# Redesigning a minibinder against the ribonuclease P protein

The target is the ribonuclease P protein component from Acidobacteriota.

Target sequence: MSLPGVGGRDGNASERSPFPPRLRLTSRRQYQAVYKNGRRTGTMSFTMFGLPNDQGGPRLGITVTRKVGNAVRRNRIKRLFREIFRQNLHQFDAALDLVINAHRGIDTDQFRALESEFLITFRRLARGTRN

Starting binder sequence: MSEFEEEIEKLLNAKSPDEFIDRAEDLVEKFLKEKYGLDTEDNEEAAQELMYELMRNVSEDDGDDELVEKILEILA

Structure prediction before any mutation:
């Protein structure tokens, strides 16, 4: 039985586990610090808050309110942002705590567009943290 | 107290980030409707600004009296 080459999915990072705690913001206190002291910028799809940290790399928290959709849609949005974050870890070269607030009109079928918005938004916040 | 005390209590007792923003959303919706007769669906930007102000200023480390004062200030 030959094993054909498989395009695209090498290693199984997306299968290993959900976010480990060191890459996640998990508590109200962590989210509050970002809301209180962070900078924010947004797109039509979401708002991103960013606060410099001393953890050596980026961390991500995601909020999606009930007005955005039902539980199935909210979980899909969270998985989408986690996947964008995971696929692009090499590009997050600033140590920021990030909180995403998804907007009601977000189009979860547009992965590449949302990925581009995410990266652009991150770079705006990272640029703002440099003196 | 005010008619918003019930919603303020739920916000202060929220246990998770998701519960917190849901309670903040509920409070803002009630405030806009009762104070100004505004539906959040027609005033999404104002509702979002108020929600973000609550999220910025409400901390589980503050005392209850300080939090009530902050919330009333934001809503006023």
């Amino acid at each position: 039985m030959s094993l054909p080459g498989v395009g695209g999915r090498d290693g199984n990072a997306s299968e290993r586990s959900p976010f480990p705690p060191r890459l996640r913001l998990t508590s109200r206190r962590q989210y509050q610090a970002v809301y209180k002291n962070g900078r924010r910028t947004g797109t039509m799809s979401f708002t991103m808050f960013g606060l410099p940290n001393d953890q050596g790399g980026p961390r991500l928290g995601i909020t999606v309110t009930r007005k955005v959709g039902n539980a199935v849609r909210r979980n899909r949005i969270k998985r989408l942002f986690r996947e964008i974050f995971r696929q692009n870890l090499h590009q997050f070269d600033a140590a920021l705590d990030l909180v995403i607030n998804a907007h009601r009109g977000i189009d979860t079928d547009q992965f590449r567009a949302l990925e581009s918005e995410f990266l652009i938004t991150f770079r705006r916040l990272a640029r703002g943290t440099r003196n | 107290m005010s008619e918003f005390e019930e919603e303020i209590e739920k916000l202060l007792n929220a246990k998770s980030p998701d519960e917190f923003i849901d309670r903040a959303e509920d409070l803002v919706e009630k405030f806009l409707k009762e104070k100004y007769g505004l539906d959040t669906e027609d005033n999404e930007e104002a509702a979002q600004e108020l929600m973000y102000e609550l999220m910025r200023n409400v901390s589980e480390d503050d005392g209850d009296d300080e939090l009530v004062e902050k919330i009333l200030e934001i809503l006023a």

All structures and outcomes here are computed rather than measured, and real binding may differ.

## 1. E53D

This mutation shortens Glu53, a residue on binder helix 3 with no lasting target contact. The variant's predicted affinity is maintained, and the parent sequence stays. Asp53 finds no steady partner either, which probably explains the indifference.

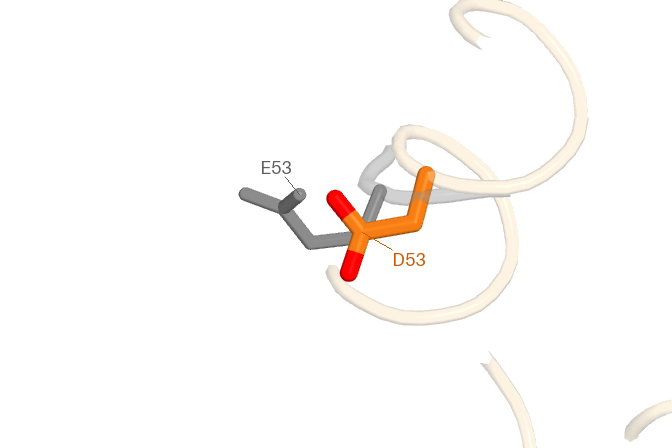
E53D, with the old side chain gray and the new one orange; target residues, blue in close-ups, are too distant to appear. Here and below, any dashes link polar atoms that lie close in one sampled model; only those that persist from model to model count as bonds in the text.

## 2. D22S

Asp22, on helix 2, lies against the target's Arg66, pairing with its charge and hydrogen-bonding to its backbone. With D22S, the binder is predicted to bind worse. Ser22 only grazes Arg66, and the binder's Glu25 shifts toward that arginine, giving up its hydrogen bond to target Thr65. A small neutral side chain seems a poor substitute for the carboxylate.

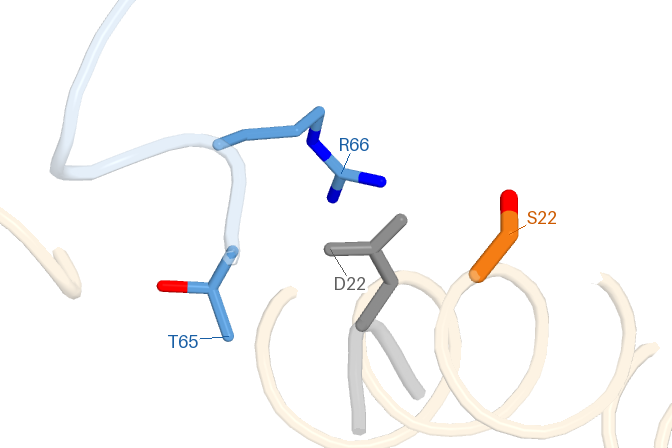
D22S beside target Thr65 and Arg66.

## 3. I21L+D22W+E25W+M55Q

On helix 2, Ile21 touches target Thr63 and Thr65, Asp22 holds Arg66, and Glu25 meets Thr65 and Lys67. Met55, on helix 3, rests on target Tyr35. Together, the substitutions sharply reduce predicted affinity.

Leu21 keeps both threonine contacts, while Trp22 and Gln55 add hydrogen bonds to the target's Val64 backbone and Tyr35, respectively. However, the tryptophans give up the Arg66 salt bridge and the Thr65 hydrogen bond. Removing two acids beside a basic patch is a plausible cause, though no mutation is isolated.

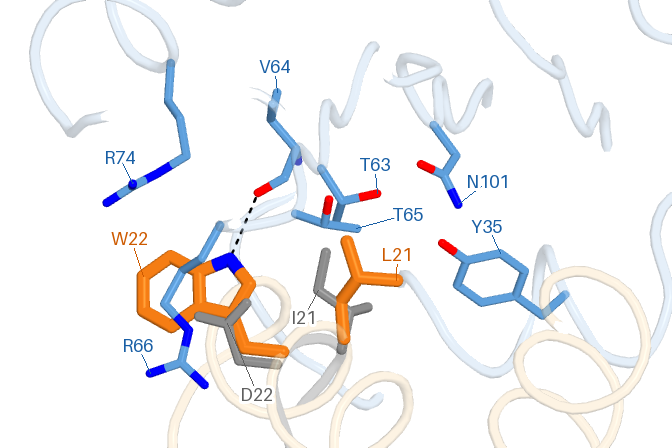
I21L and D22W near target Thr63, Val64, Thr65 and Arg66.

## 4. D18Y+E25D+E49D+D61N

The binder's Asp18, Glu49 and Asp61 pair with target Lys78, Arg40 and Arg29, respectively, and Glu25 hydrogen-bonds to Thr65. Computationally, this variant binds unfavorably compared with the parent sequence.

Both shortened acids stay engaged, but Tyr18 and Asn61 make only glancing contacts, and binder Glu44 loses target Arg104. The lost salt bridges may well account for the decline.

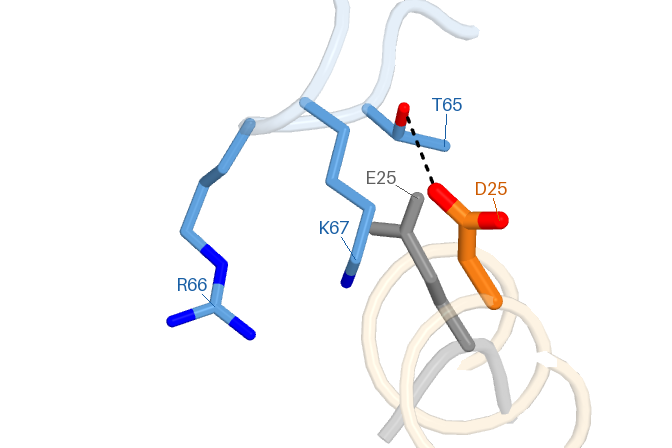
E25D beside target Thr65, Arg66 and Lys67.

## 5. I21P

Ile21 sits early in helix 2, against target Thr63 and Thr65. Taken on its own, I21P appears to favor binding in the model, and it enters the parent sequence. Pro21 touches the same threonines, so the contacts do not explain the gain. Its compact ring may simply fit the space better.

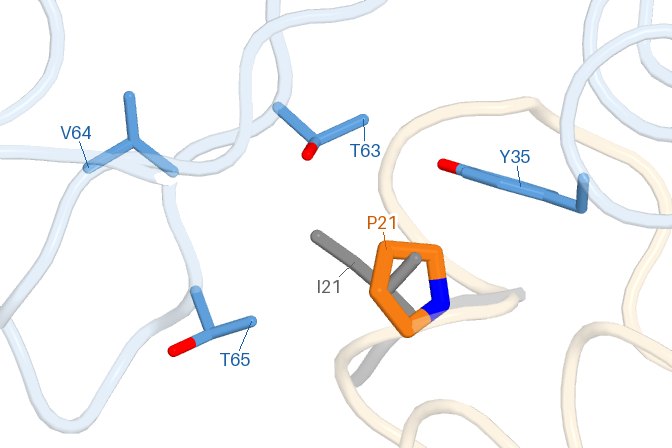
I21P with target Tyr35, Thr63, Val64 and Thr65.

## 6. E25P

One turn along, Glu25 hydrogen-bonds to target Thr65 and leans on Lys67. The E25P variant's predicted affinity falls steeply. No reliable binding arrangement emerges. Proline removes the carboxylate and, lacking a backbone amide hydrogen, probably disrupts the helix this far from its start.

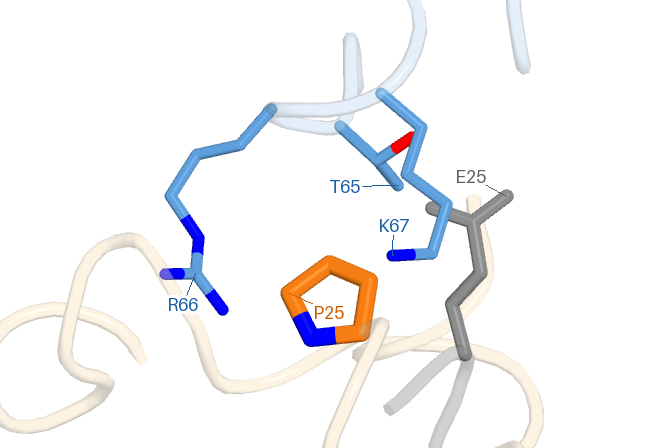
E25P overlaid on the earlier pose, near target Thr65, Arg66 and Lys67.

## 7. E29D+E41D+M51N+R56W

The binder's Glu29 pairs with target Lys67, while Glu41 and Met51 skim Arg104 and Asn101, respectively. Arg56, on helix 3, lies against target Tyr35 and Lys36. With these mutations, the binder ends up binding much worse in the prediction.

Both aspartates form salt bridges and Trp56 keeps its neighbors, but Asn51 loses touch, and binder residues 20 to 22 shed contacts with target Tyr35 and Thr65. Helix 2 may sit less snugly, though the responsible mutation is unclear.

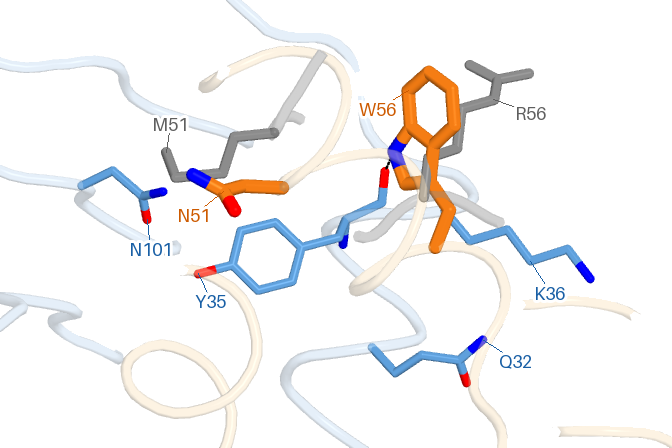
R56W and M51N with target Gln32, Tyr35, Lys36 and Asn101.

## 8. Q48Y+E53D

On helix 3, Gln48 hydrogen-bonds to target His103, while Glu53 has no steady partner. The pair of substitutions enhances predicted affinity, and both are carried forward.

Tyr48 lays its ring against His103 and hydrogen-bonds to the backbone of target Arg104, whose charge now pairs with binder Glu41 instead of Glu44. Asp53 forms a salt bridge with target Arg40. Because E53D alone is neutral in the first variant, tyrosine is the likelier contributor, although the aspartate may help in this setting.

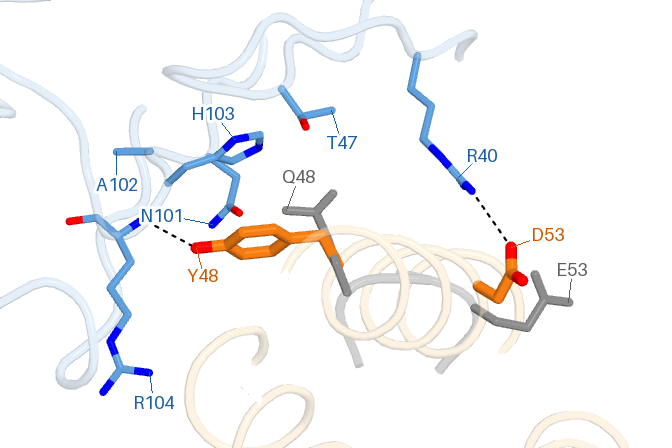
Q48Y and E53D near target Arg40, His103 and Arg104.

## 9. R56D

The binder's Arg56 now hydrogen-bonds to the backbone of target Lys36 and Gly38, close to the like charge of Arg40. Computationally, R56D compares very unfavorably with the parent sequence. The model cannot place the binder with confidence. An acid might seem suited to Arg40, but arginine's reach and hydrogen bond donors perhaps matter more.

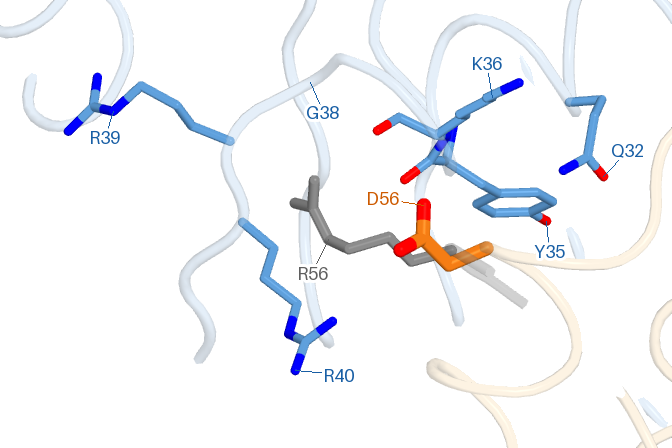
R56D near target Lys36, Gly38 and Arg40.

## 10. P21L

The binder's Pro21 nestles against target Thr63 and Thr65. By itself, P21L appears to strongly disfavor modelled binding. Leu21 reaches both threonines, but neighboring Phe20 loses target Gln32 and Tyr35. The larger side chain may wedge helix 2 away from the surface.

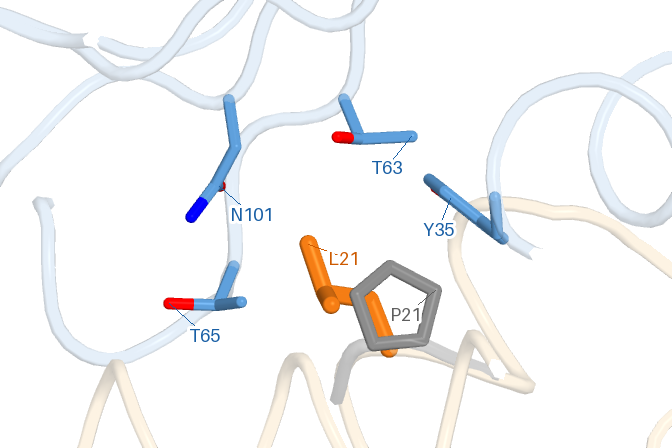
P21L with target Tyr35, Thr63, Thr65 and Asn101.

## 11. P17A+D22K+R56E+E60K

The binder's Pro17 touches target Ser27, Arg28 and Tyr31. Its Asp22 and Glu60 pair with target Arg66 and Arg29, and its Arg56 bonds to the target backbone. This variant's predicted affinity drops sharply.

There is no dependable pose to inspect. Lysines facing arginines would probably be repelled, and the acid at position 56 echoes R56D.

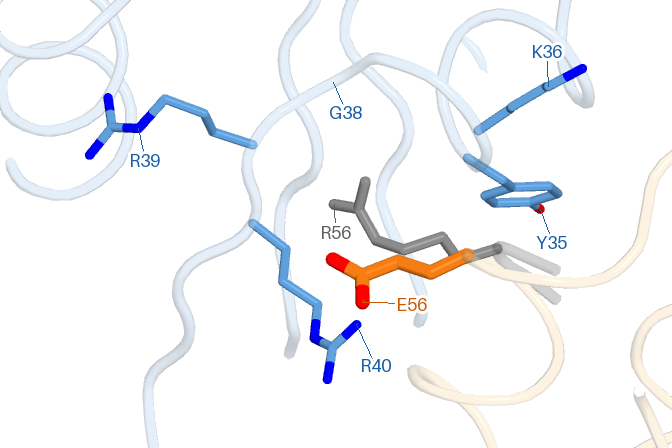
R56E overlaid on the earlier pose, near target Lys36, Gly38 and Arg40.

## 12. Y52R+E60K

Tyr52, on helix 3, sits among target Arg40, Thr47, Phe49 and Asn101, hydrogen-bonding to Thr47, Asn101 and His103. Glu60, in the following loop, pairs with target Arg29. With Y52R+E60K, the binder is expected to bind far worse.

Its placement becomes uncertain. Losing a well-seated ring and adding positive charge against a basic surface could both hurt, and this variant cannot separate them.

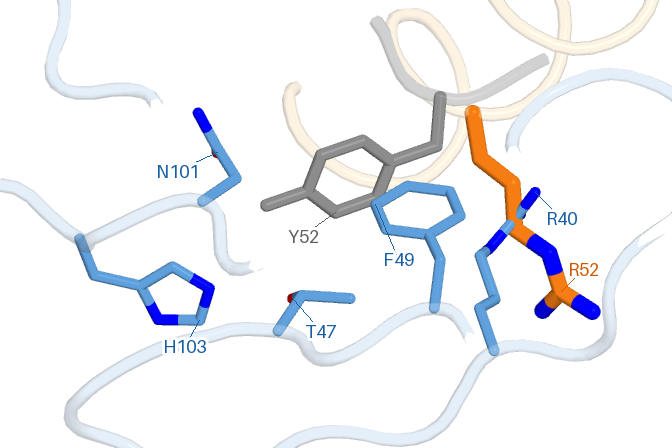
Y52R overlaid on the earlier pose, among target Arg40, Thr47, Phe49, Asn101 and His103.

## 13. D18E+P21A+K33R+I71L

The binder's Asp18 pairs with target Lys78, and Pro21 touches Thr63 and Thr65. Lys33 on helix 2 and Ile71 on helix 4 have no persistent target contacts. These substitutions improve predicted affinity, and all four join the parent sequence.

Glu18 keeps the salt bridge, Ala21 retains only Thr63, and Arg33 and Leu71 stay off the interface. The contacts offer no explanation, since some are lost and none gained. Alanine may combine small size with better helix formation, but no single mutation can take the credit.

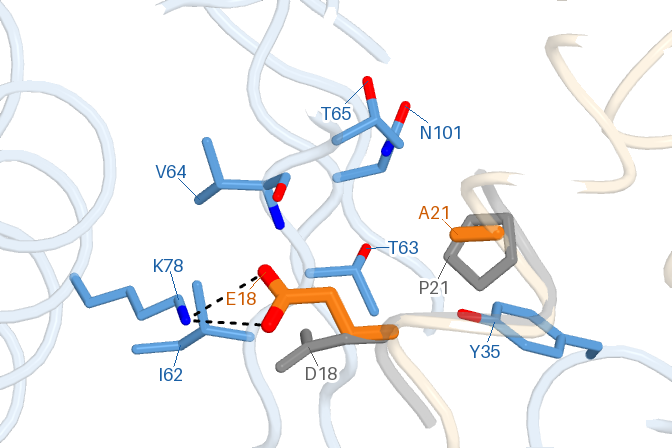
D18E and P21A near target Thr63, Thr65 and Lys78.

## 14. D22W+D53I

The binder's Asp22 and Asp53 form salt bridges with target Arg66 and Arg40, respectively. In the calculation, this variant binds far less favorably than the parent sequence.

Trp22 spreads over target Thr65, Arg66 and Arg74, while Ile53 makes no stable contact. Both salt bridges disappear, as does the one from binder Glu41 to target Arg104. Extra bulk apparently fails to replace charge pairing.

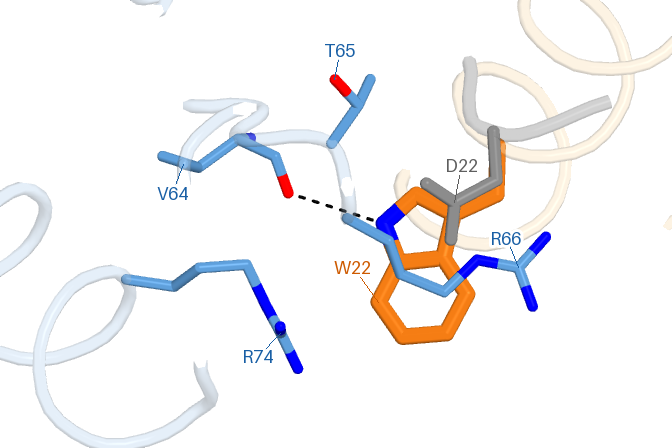
D22W with target Val64, Thr65, Arg66 and Arg74.

## 15. E18D+E29K+M55L+S59A

The binder's Glu18 and Glu29 pair with target Lys78 and Lys67. Its Met55 meets target Gln32 and Tyr35, and its Ser59 brushes Lys36. Taken together, the mutations appear to weigh heavily against predicted binding.

No convincing complex results. Since earlier parent sequences tolerate Asp18, suspicion falls more on Lys29 facing another lysine, though the other changes may contribute.

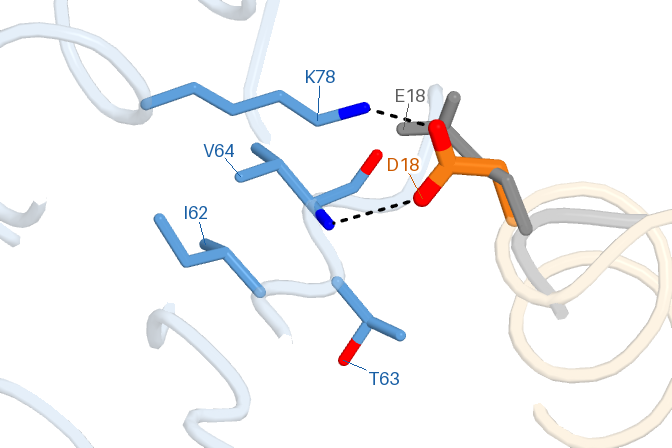
E18D with target Ile62, Thr63, Val64 and Lys78.

## 16. E18A+R56W+V58N+E60R

The binder's Glu18 and Glu60 pair with target Lys78 and Arg29. Its Arg56 lies near target Arg40, and its Val58 backbone hydrogen-bonds to target Gln32. The variant's computed affinity decreases greatly.

The model finds no trustworthy pose. Removing two paired acids, one of them for an arginine, probably spoils the charge match, and replacing Arg56 may add to the cost.

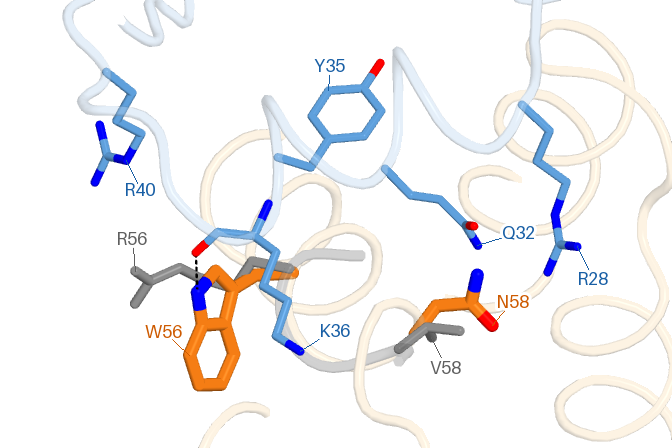
R56W and V58N overlaid on the earlier pose, near target Gln32, Tyr35, Lys36 and Arg40.

## The resulting design

Variant 13 is the best overall, with much better predicted binding than the starting binder, from which it differs by D18E+I21A+K33R+Q48Y+E53D+I71L.

Final sequence: MSEFEEEIEKLLNAKSPEEFADRAEDLVEKFLREKYGLDTEDNEEAAYELMYDLMRNVSEDDGDDELVEKLLEILA

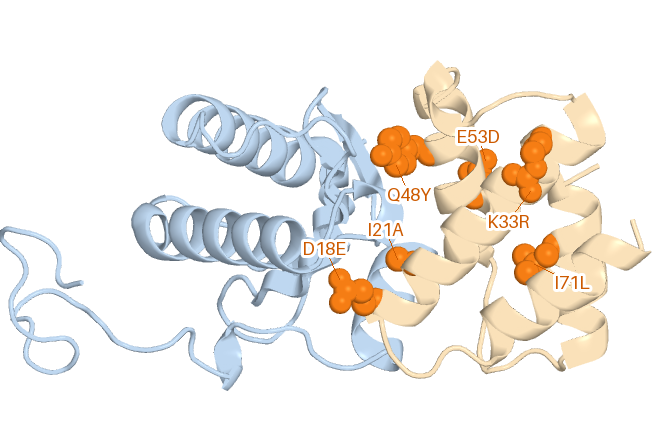
The final complex, with the target pale blue, the binder pale orange and side chains that differ from the start as orange spheres.

## What this target wants

The predictions favor an acidic binder face against this basic target. On helix 2, Glu18 meets target Lys78, while Asp22, Glu25, Asp26 and Glu29 surround the target's Thr65, Arg66 and Lys67. The most direct evidence for an acid is at position 22. Elsewhere, binder Glu41 pairs with target Arg104, Glu49 and Asp53 with Arg40, and Glu60 with Arg29.

At binder position 21, the model prefers a compact residue, proline or alanine, against target Thr63. On helix 3, it favors designs with tyrosines at 48 and 52, which offer both ring contacts and hydrogen bonds around target His103 and Asn101. Binder Arg56 is the exception to the charge pattern, as every variant replacing it fares much worse.

The predictions argue against leucine at 21, proline at 25 and an acid at 56. They also discourage trading paired acids for aromatic or basic side chains, though that evidence comes from combined mutations.